How does a small protein get a grip on a surface crowded with charge? The site considered here, on an HTH hxlR-type domain-containing protein, mixes arginines, a lysine and a glutamate with aromatic and aliphatic side chains. Charged groups are comfortable in water, so a binder that covers them has to compensate for the water it displaces.

The target sequence is: MDRTNTPCGLDVALAVIGGKWKPLILFHVQSGPTRFSEIRRRVGGISEKVLIQQLRALVEMNVLLRRDHHCVPPVVDYALTPFGETLVEALAPLCEWGTANRELVSAMRAPSAKERSA

The starting design, a 69-residue minibinder, is: PYVDLPDEGYFSDKDDLLEFVYEKYADDENNWPVDIEISEKDGYYYIYVELTDKNGNVYEEYYFVPILQ

Backbone model:
Amino acid sequence: MDRTNTPCGLDVALAVIGGKWKPLILFHVQSGPTRFSEIRRRVGGISEKVLIQQLRALVEMNVLLRRDHHCVPPVVDYALTPFGETLVEALAPLCEWGTANRELVSAMRAPSAKERSA
Amino acid sequence: PYVDLPDEGYFSDKDDLLEFVYEKYADDENNWPVDIEISEKDGYYYIYVELTDKNGNVYEEYYFVPILQ
């Protein structure tokens, strides 16, 4: 079997945005340049150390740009690159799907008969 | 010091301070692993930084700055 000759595009996308946090971070930065503390507040539930690691990965992949304005007081923010904008556009249908199916998916994950039988 | 923090507080949010400190060491081009802990007490942020060089030697730095009011 020669899987390298017909690679799935989803595998490529997941290599960039894979994991719990990267798609959520990108969603919350799409409104414009955003400071670290505001990203953490918007995403919610992420530790500062994990967020730093996620942002560094996104900057290294040229999805985000970390902008240091070199002023006093210091101003630093994160913004989408043009490449990152294309990725966010590709994520929008997935976000819409999640919103449309929130109730159904929540019901699937609820601890119900499985929890009582254990 | 690796981080040029002024005597006056420029940060009112611990998360923004932590990111600023972390990225200053990351920009040092040594790619040393760092561990940064920030605590808040009596109107000040207290910053602990742990650095490890390529040889595994550990270096510790301590700073404090006022919280931006």
């Amino acid at each position: 079997m020669d899987r390298t000759n017909t690679p799935c595009g989803l595998d490529v996308a997941l290599a960039v945005i894979g994991g719990k946090w990267k798609p959520l971070i990108l969603f919350h930065v799409q409104s414009g340049p955003t400071r670290f503390s505001e990203i953490r507040r918007r995403v919610g539930g992420i530790s500062e150390k994990v967020l730093i690691q996620q942002l560094r990965a996104l900057v290294e992949m040229n999805v985000l740009l970390r902008r240091d304005h070199h002023c006093v007081p210091p101003v630093v923010d994160y913004a989408l690159t043009p490449f990152g904008e294309t990725l966010v556009e590709a994520l929008a249908p997935l976000c819409e799907w999640g919103t449309a199916n929130r109730e159904l998916v929540s019901a699937m994950r609820a601890p119900s008969a499985k929890e009582r039988s254990a | 010091p690796y981080v040029d923090l002024p005597d006056e507080g420029y940060f009112s949010d611990k998360d923004d301070l932590l990111e600023f400190v972390y990225e200053k060491y990351a920009d040092d081009e040594n790619n040393w692993p760092v561990d940064i802990e920030i605590s808040e007490k009596d109107g000040y942020y207290y910053i602990y930084v742990e650095l490890t060089d390529k040889n595994g030697n550990v270096y510790e730095e301590y700073y404090f700055v006022p919280i931006l009011q």

Every structure and every shift in binding described here is a computational prediction, and none has been checked by measurement. Each variant makes one substitution in the current lead, meaning the best design so far, and is compared with it.

We begin with Y22H, in the binder's first helix, which is a predicted step back from the starting design. Histidine offers a smaller, more polar ring than tyrosine, but neither design settles into a reliable position on the target, so contacts cannot explain the difference.

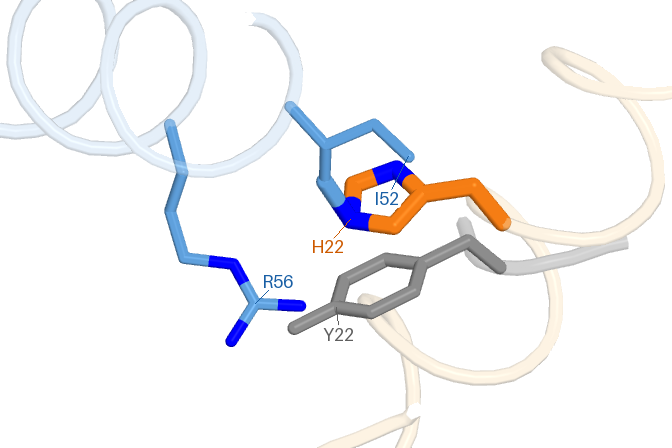
Y22H near target Ile52 and Arg56, with the old side chain in gray, the new one in orange and target residues in blue. These views use one predicted model apiece and draw its polar contacts as dashes; the text counts only contacts that most of the models share.

D13F, when placed in a loop of the starting design, shifts predicted binding unfavorably. It exchanges a small acid for a hydrophobic ring. The binder's placement is uncertain both before and after, which leaves the cause open.

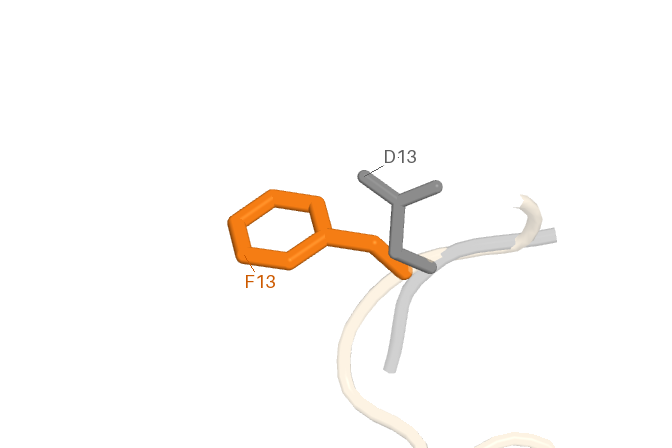
D13F, with the old binder laid onto the new pose and no target residue close enough to draw.

In the modelled complex, the E23R variant binds less favorably than the starting design. Reversing this helix charge could be unwelcome at an arginine-rich site, but there is still no dependable pose against which to check that idea.

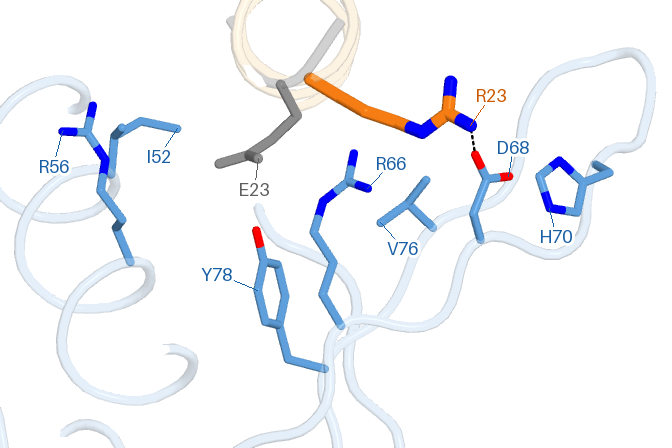
E23R among target residues including Ile52, Arg56, Arg66 and Tyr78.

Compared with the starting design, the binder carrying E23M gains predicted affinity and becomes the current lead. It now adopts a well-defined position, with its Met23 lying against target Arg66. Methionine is flexible and uncharged, and it can rest along the hydrocarbon stem of an arginine. That may be why it does better here than either glutamate or arginine.

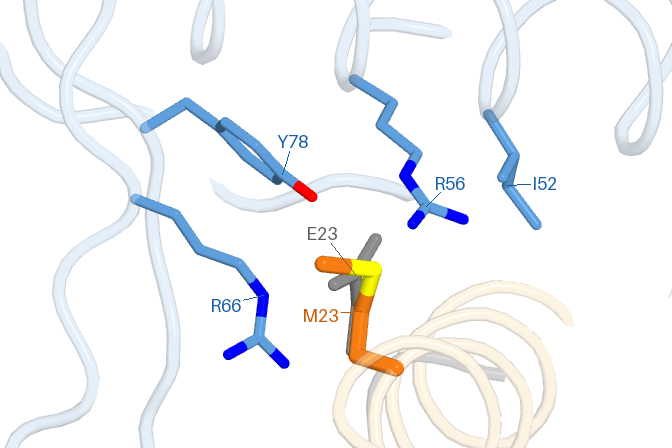
E23M with target Ile52, Arg56, Arg66 and Tyr78.

L18Y, within the same helix, has a roughly neutral influence on predicted binding. Binder Leu18 touches target Glu48, while the tyrosine also reaches Phe36 and Lys49, and the binder's Glu19 and Met23 both pick up contact with target Ile52. The extra packing brings no clear benefit in this setting, and the lead keeps its leucine.

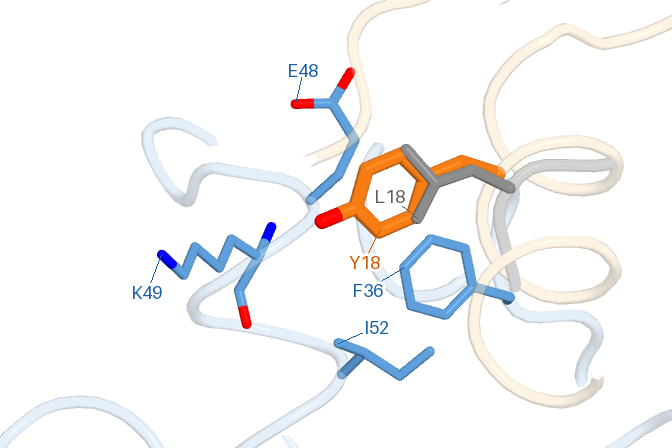
L18Y beside target Phe36, Glu48, Lys49 and Ile52.

D16W comes out as a computed regression from the current lead. On the binder helix, Asp16 forms a salt bridge with target Arg35 and nestles against Ser37, hydrogen bonding to both its side chain and its backbone. With tryptophan, the binder can no longer be placed reliably, probably because a bulky ring cannot reproduce that compact polar network.

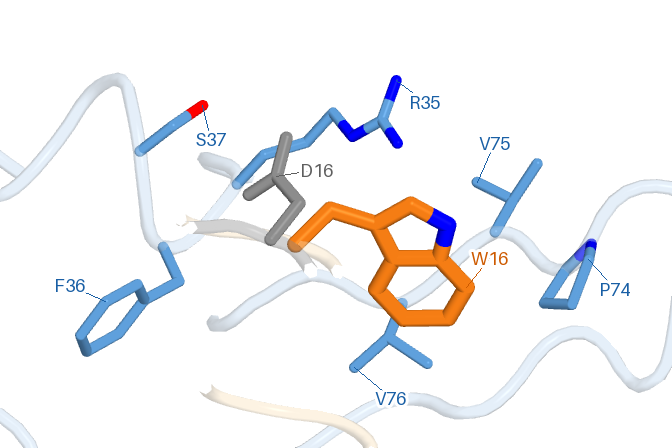
The D16W variant laid onto the earlier design's pose, near target residues including Arg35, Phe36 and Ser37.

Putting A26I into the current lead leaves predicted binding about where it was. The helix's Ala26 only grazes target Arg56, whereas isoleucine rests firmly against it. Meanwhile, binder Asp16 loses its salt bridge to target Arg35. The gain and loss may cancel, and alanine stays.

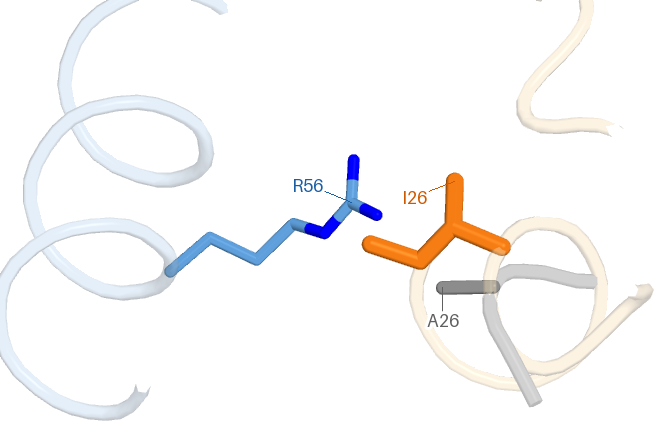
A26I next to target Arg56.

The P33D variant is modelled to bind more favorably than the current lead. Pro33, in the binder's first strand, has no lasting contact with the target, but aspartate forms a salt bridge with target Lys49. The new charge pair is the likely benefit, though removing proline may also relax the strand's backbone. P33D joins E23M in the lead.

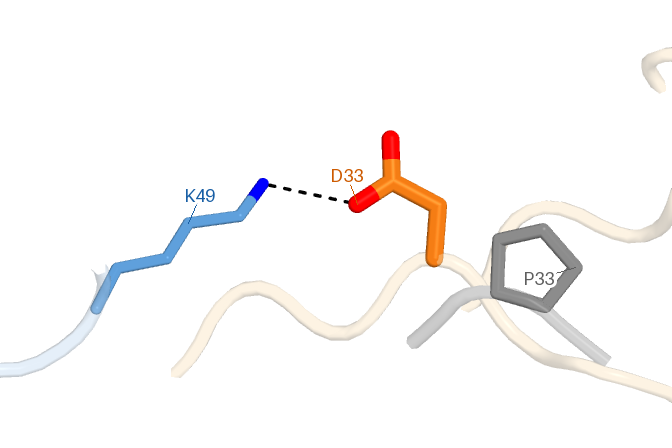
P33D next to target Lys49.

Relative to this lead, the binder carrying E8A shows essentially no change in predicted affinity. Neither glutamate nor alanine engages the target consistently from this loop position, so there seems little to gain or lose. The substitution is not kept.

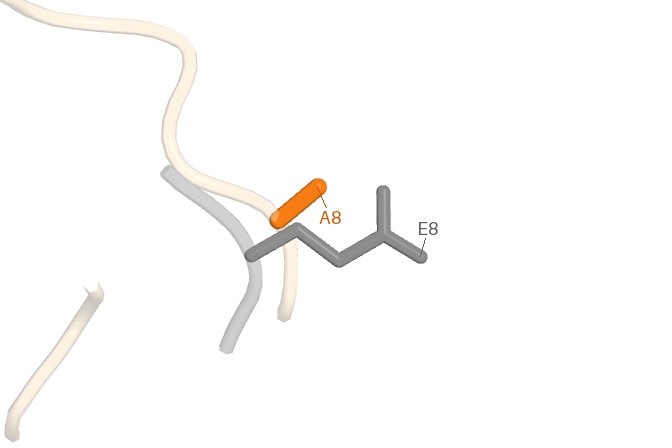
E8A, with no target residue near enough to be shown.

L18Y, now made in the lead containing Asp33, strongly favors predicted binding and is carried forward. As before, tyrosine extends leucine's contact with target Glu48 to Phe36 and Lys49, and binder Glu19 and Met23 meet target Ile52. This time Tyr18 also hydrogen bonds to the backbone of target Lys49, and the backbone of binder Val34 makes its own hydrogen bond to that lysine.

Only P33D separates the two backgrounds in which L18Y is tested. A plausible reading is that Asp33 positions the target lysine so that the binder's helix and strand can engage it together. A substitution that looks neutral can be worth revisiting once its surroundings change.

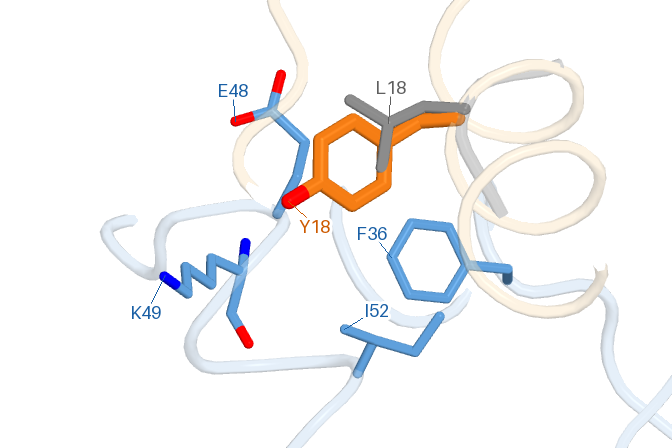
L18Y with target Phe36, Glu48, Lys49 and Ile52.

D35S is a predicted setback for the current lead. Like Asp33 on the same binder strand, Asp35 pairs with target Lys49 in a salt bridge. Serine, shorter and neutral, keeps no persistent hold on the target. Asp35 therefore appears to contribute even with another acid already serving that lysine.

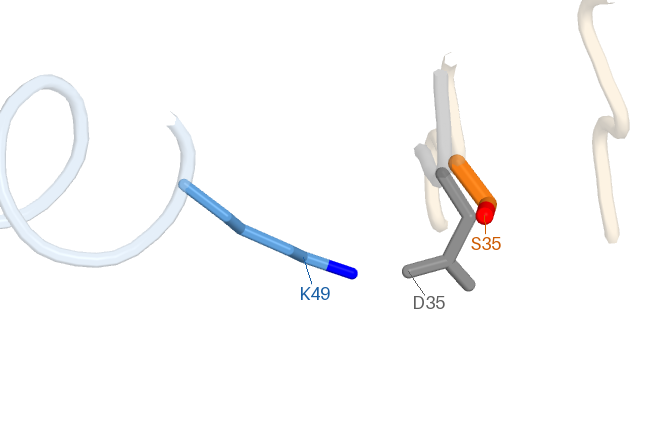
D35S beside target Lys49.

Introducing E19Y into the lead's helix shifts computed binding sharply for the worse. Binder Glu19 lies against target Phe36, Ile52 and Tyr78, with a hydrogen bond to Tyr78 and a salt bridge to Arg66. Tyrosine keeps these partners and adds Val76, but the salt bridge becomes a plain hydrogen bond.

Elsewhere, binder Tyr18 gains contact with target Ile52, but Met23 comes away from target Ile52 and Arg66, and Asp16 loses its packing against target Ser37. The cost probably combines a missing charge with a ring large enough to unsettle its neighbors.

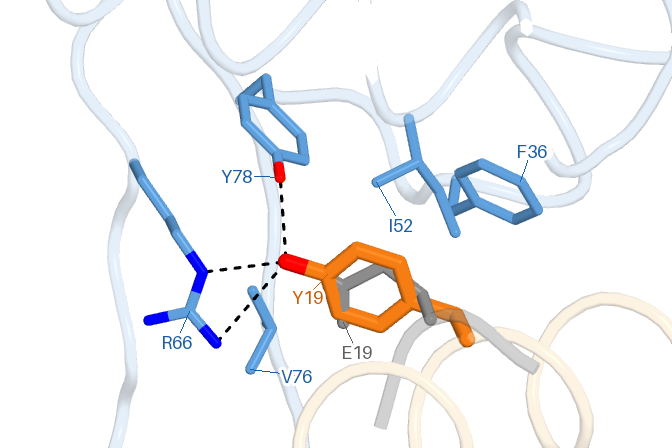
E19Y among target Phe36, Ile52, Arg66, Val76 and Tyr78.

In the computed complex, the Y10F variant binds about as well as the current lead. Either ring on this binder loop sits against the target's Val72, Pro73 and Pro74, suggesting that this nonpolar patch has little use for the hydroxyl. The lead retains Tyr10.

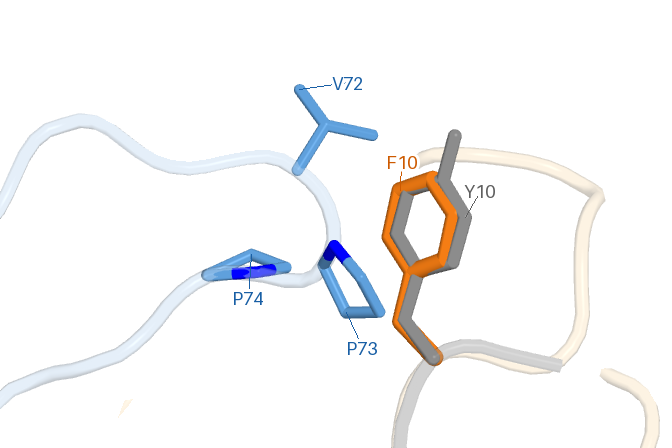
Y10F with target Val72, Pro73 and Pro74.

Next to the current lead, the binder carrying Y18F shows a loss of predicted affinity. Phenylalanine still touches target Glu48 and Lys49, but it trades Phe36 for Ile52 and lacks the hydrogen bond to the Lys49 backbone. Binder Tyr10 also slips off target Val72. The hydroxyl that seems dispensable at position 10 appears to matter at 18, where it has a partner.

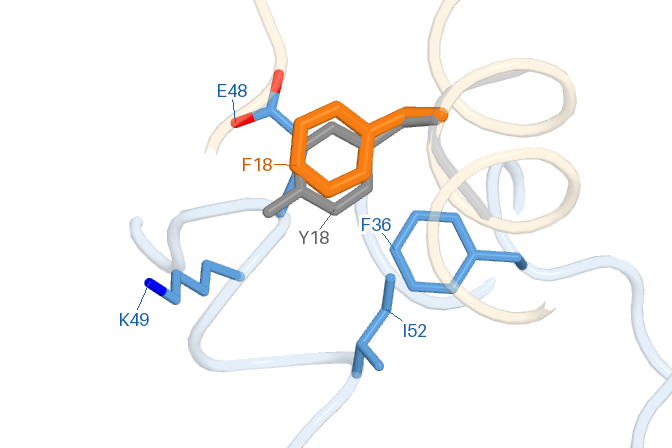
Y18F near target Phe36, Glu48, Lys49 and Ile52.

F20V, in the binder's interface helix, disfavors modelled binding. Phe20 leans on target Pro74, while valine only brushes Pro74 and Val76. Shorter reach is a likely cause, and valine's branching near the backbone is also less suited to a helix.

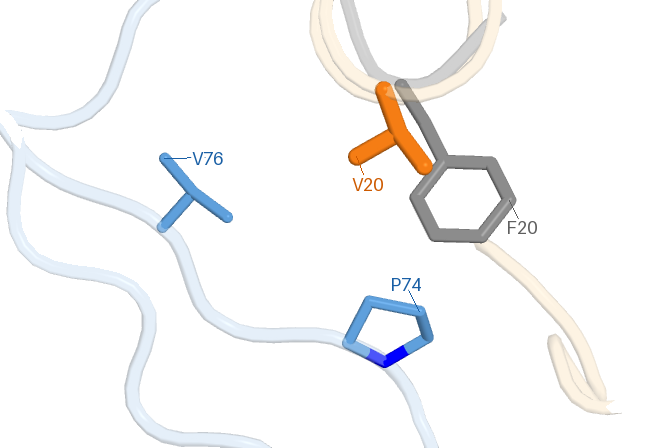
F20V with target Pro74 and Val76.

F20Y is predicted to be about level with the current lead and is not adopted. Tyrosine preserves phenylalanine's contact with target Pro74. Together with the valine result, this suggests that a broad aromatic face against the proline is what counts.

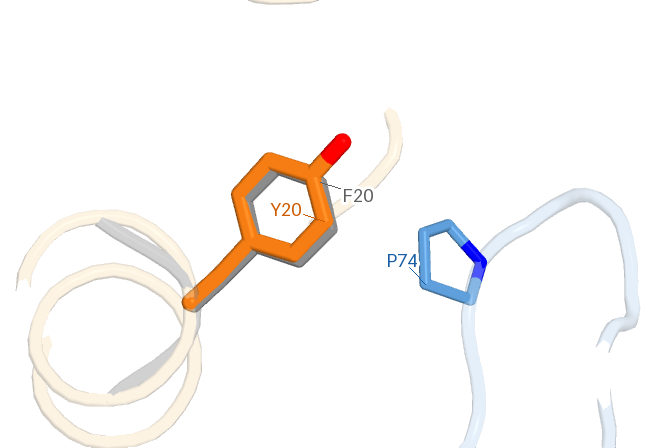
F20Y beside target Pro74.

D13W, placed in the current lead, weakens predicted binding. From its binder loop, Asp13 touches target Ser37 and forms a salt bridge with Arg41. Tryptophan maintains only the serine contact, and its bulk apparently does not repay the lost charge pair.

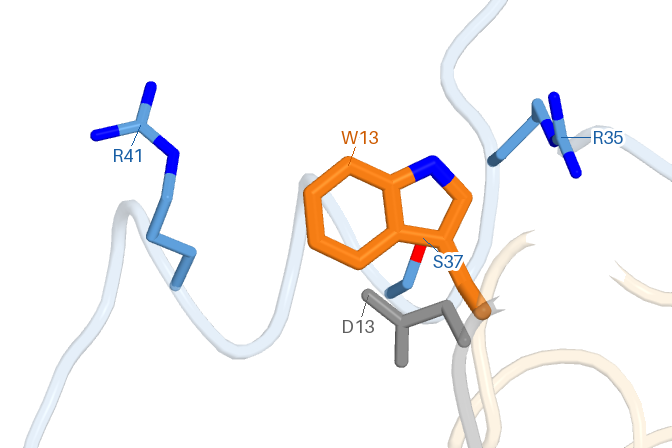
D13W near target Arg35, Ser37 and Arg41.

The Y18E variant is modelled to bind far less favorably than the current lead. Where Tyr18 fits against target Phe36, Glu48 and Lys49 and bonds to the lysine's backbone, glutamate leaves the binder without a trustworthy pose. Losing the ring while putting an acid near target Glu48 could account for this, although there are no new contacts to confirm it.

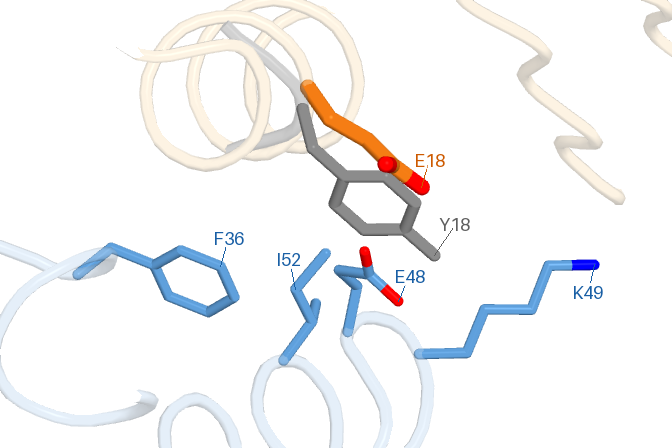
Y18E with target Phe36, Glu48, Lys49 and Ile52.

The best design overall carries L18Y, E23M and P33D. It has a confidently modelled interface and is predicted to bind far better than the start.

Its sequence is: PYVDLPDEGYFSDKDDLYEFVYMKYADDENNWDVDIEISEKDGYYYIYVELTDKNGNVYEEYYFVPILQ

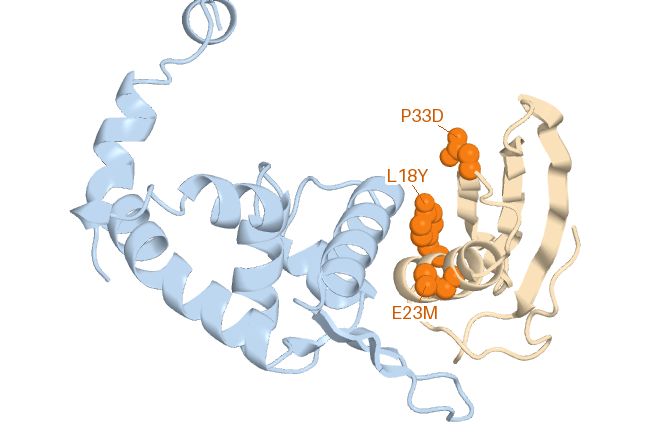
The whole final complex, with the target in pale blue, the binder in pale orange and the side chains that differ from the start as orange spheres.

Against this target, the predictions favor acids placed where they can meet particular basic residues. The binder's Asp13, Asp15, Asp16 and Glu19 pair with target Arg41, Arg40, Arg35 and Arg66, respectively, although Asp15 is untested and also lies near the like charge of target Glu48. Target Lys49 is a focal point, drawing together binder Asp33, Asp35, the Val34 backbone and Tyr18. With Asp33 present, tyrosine is the preferred residue among those tried at 18, apparently for both its ring and its hydroxyl.

Around these polar anchors, the models favor uncharged packing. Binder Met23 covers target Ile52, Arg56 and Arg66, and binder Tyr22 also rests on Ile52. At binder positions 10 and 20, either phenylalanine or tyrosine suits the target's proline-containing loop.

The changes to avoid, by these predictions, are aromatic replacements for the acids at 13, 16 and 19, serine at 35, histidine at 22, a short side chain such as valine at 20, a charge at 23 and an acid at 18. Extra contact alone is not reliably rewarded, especially when it costs a salt bridge.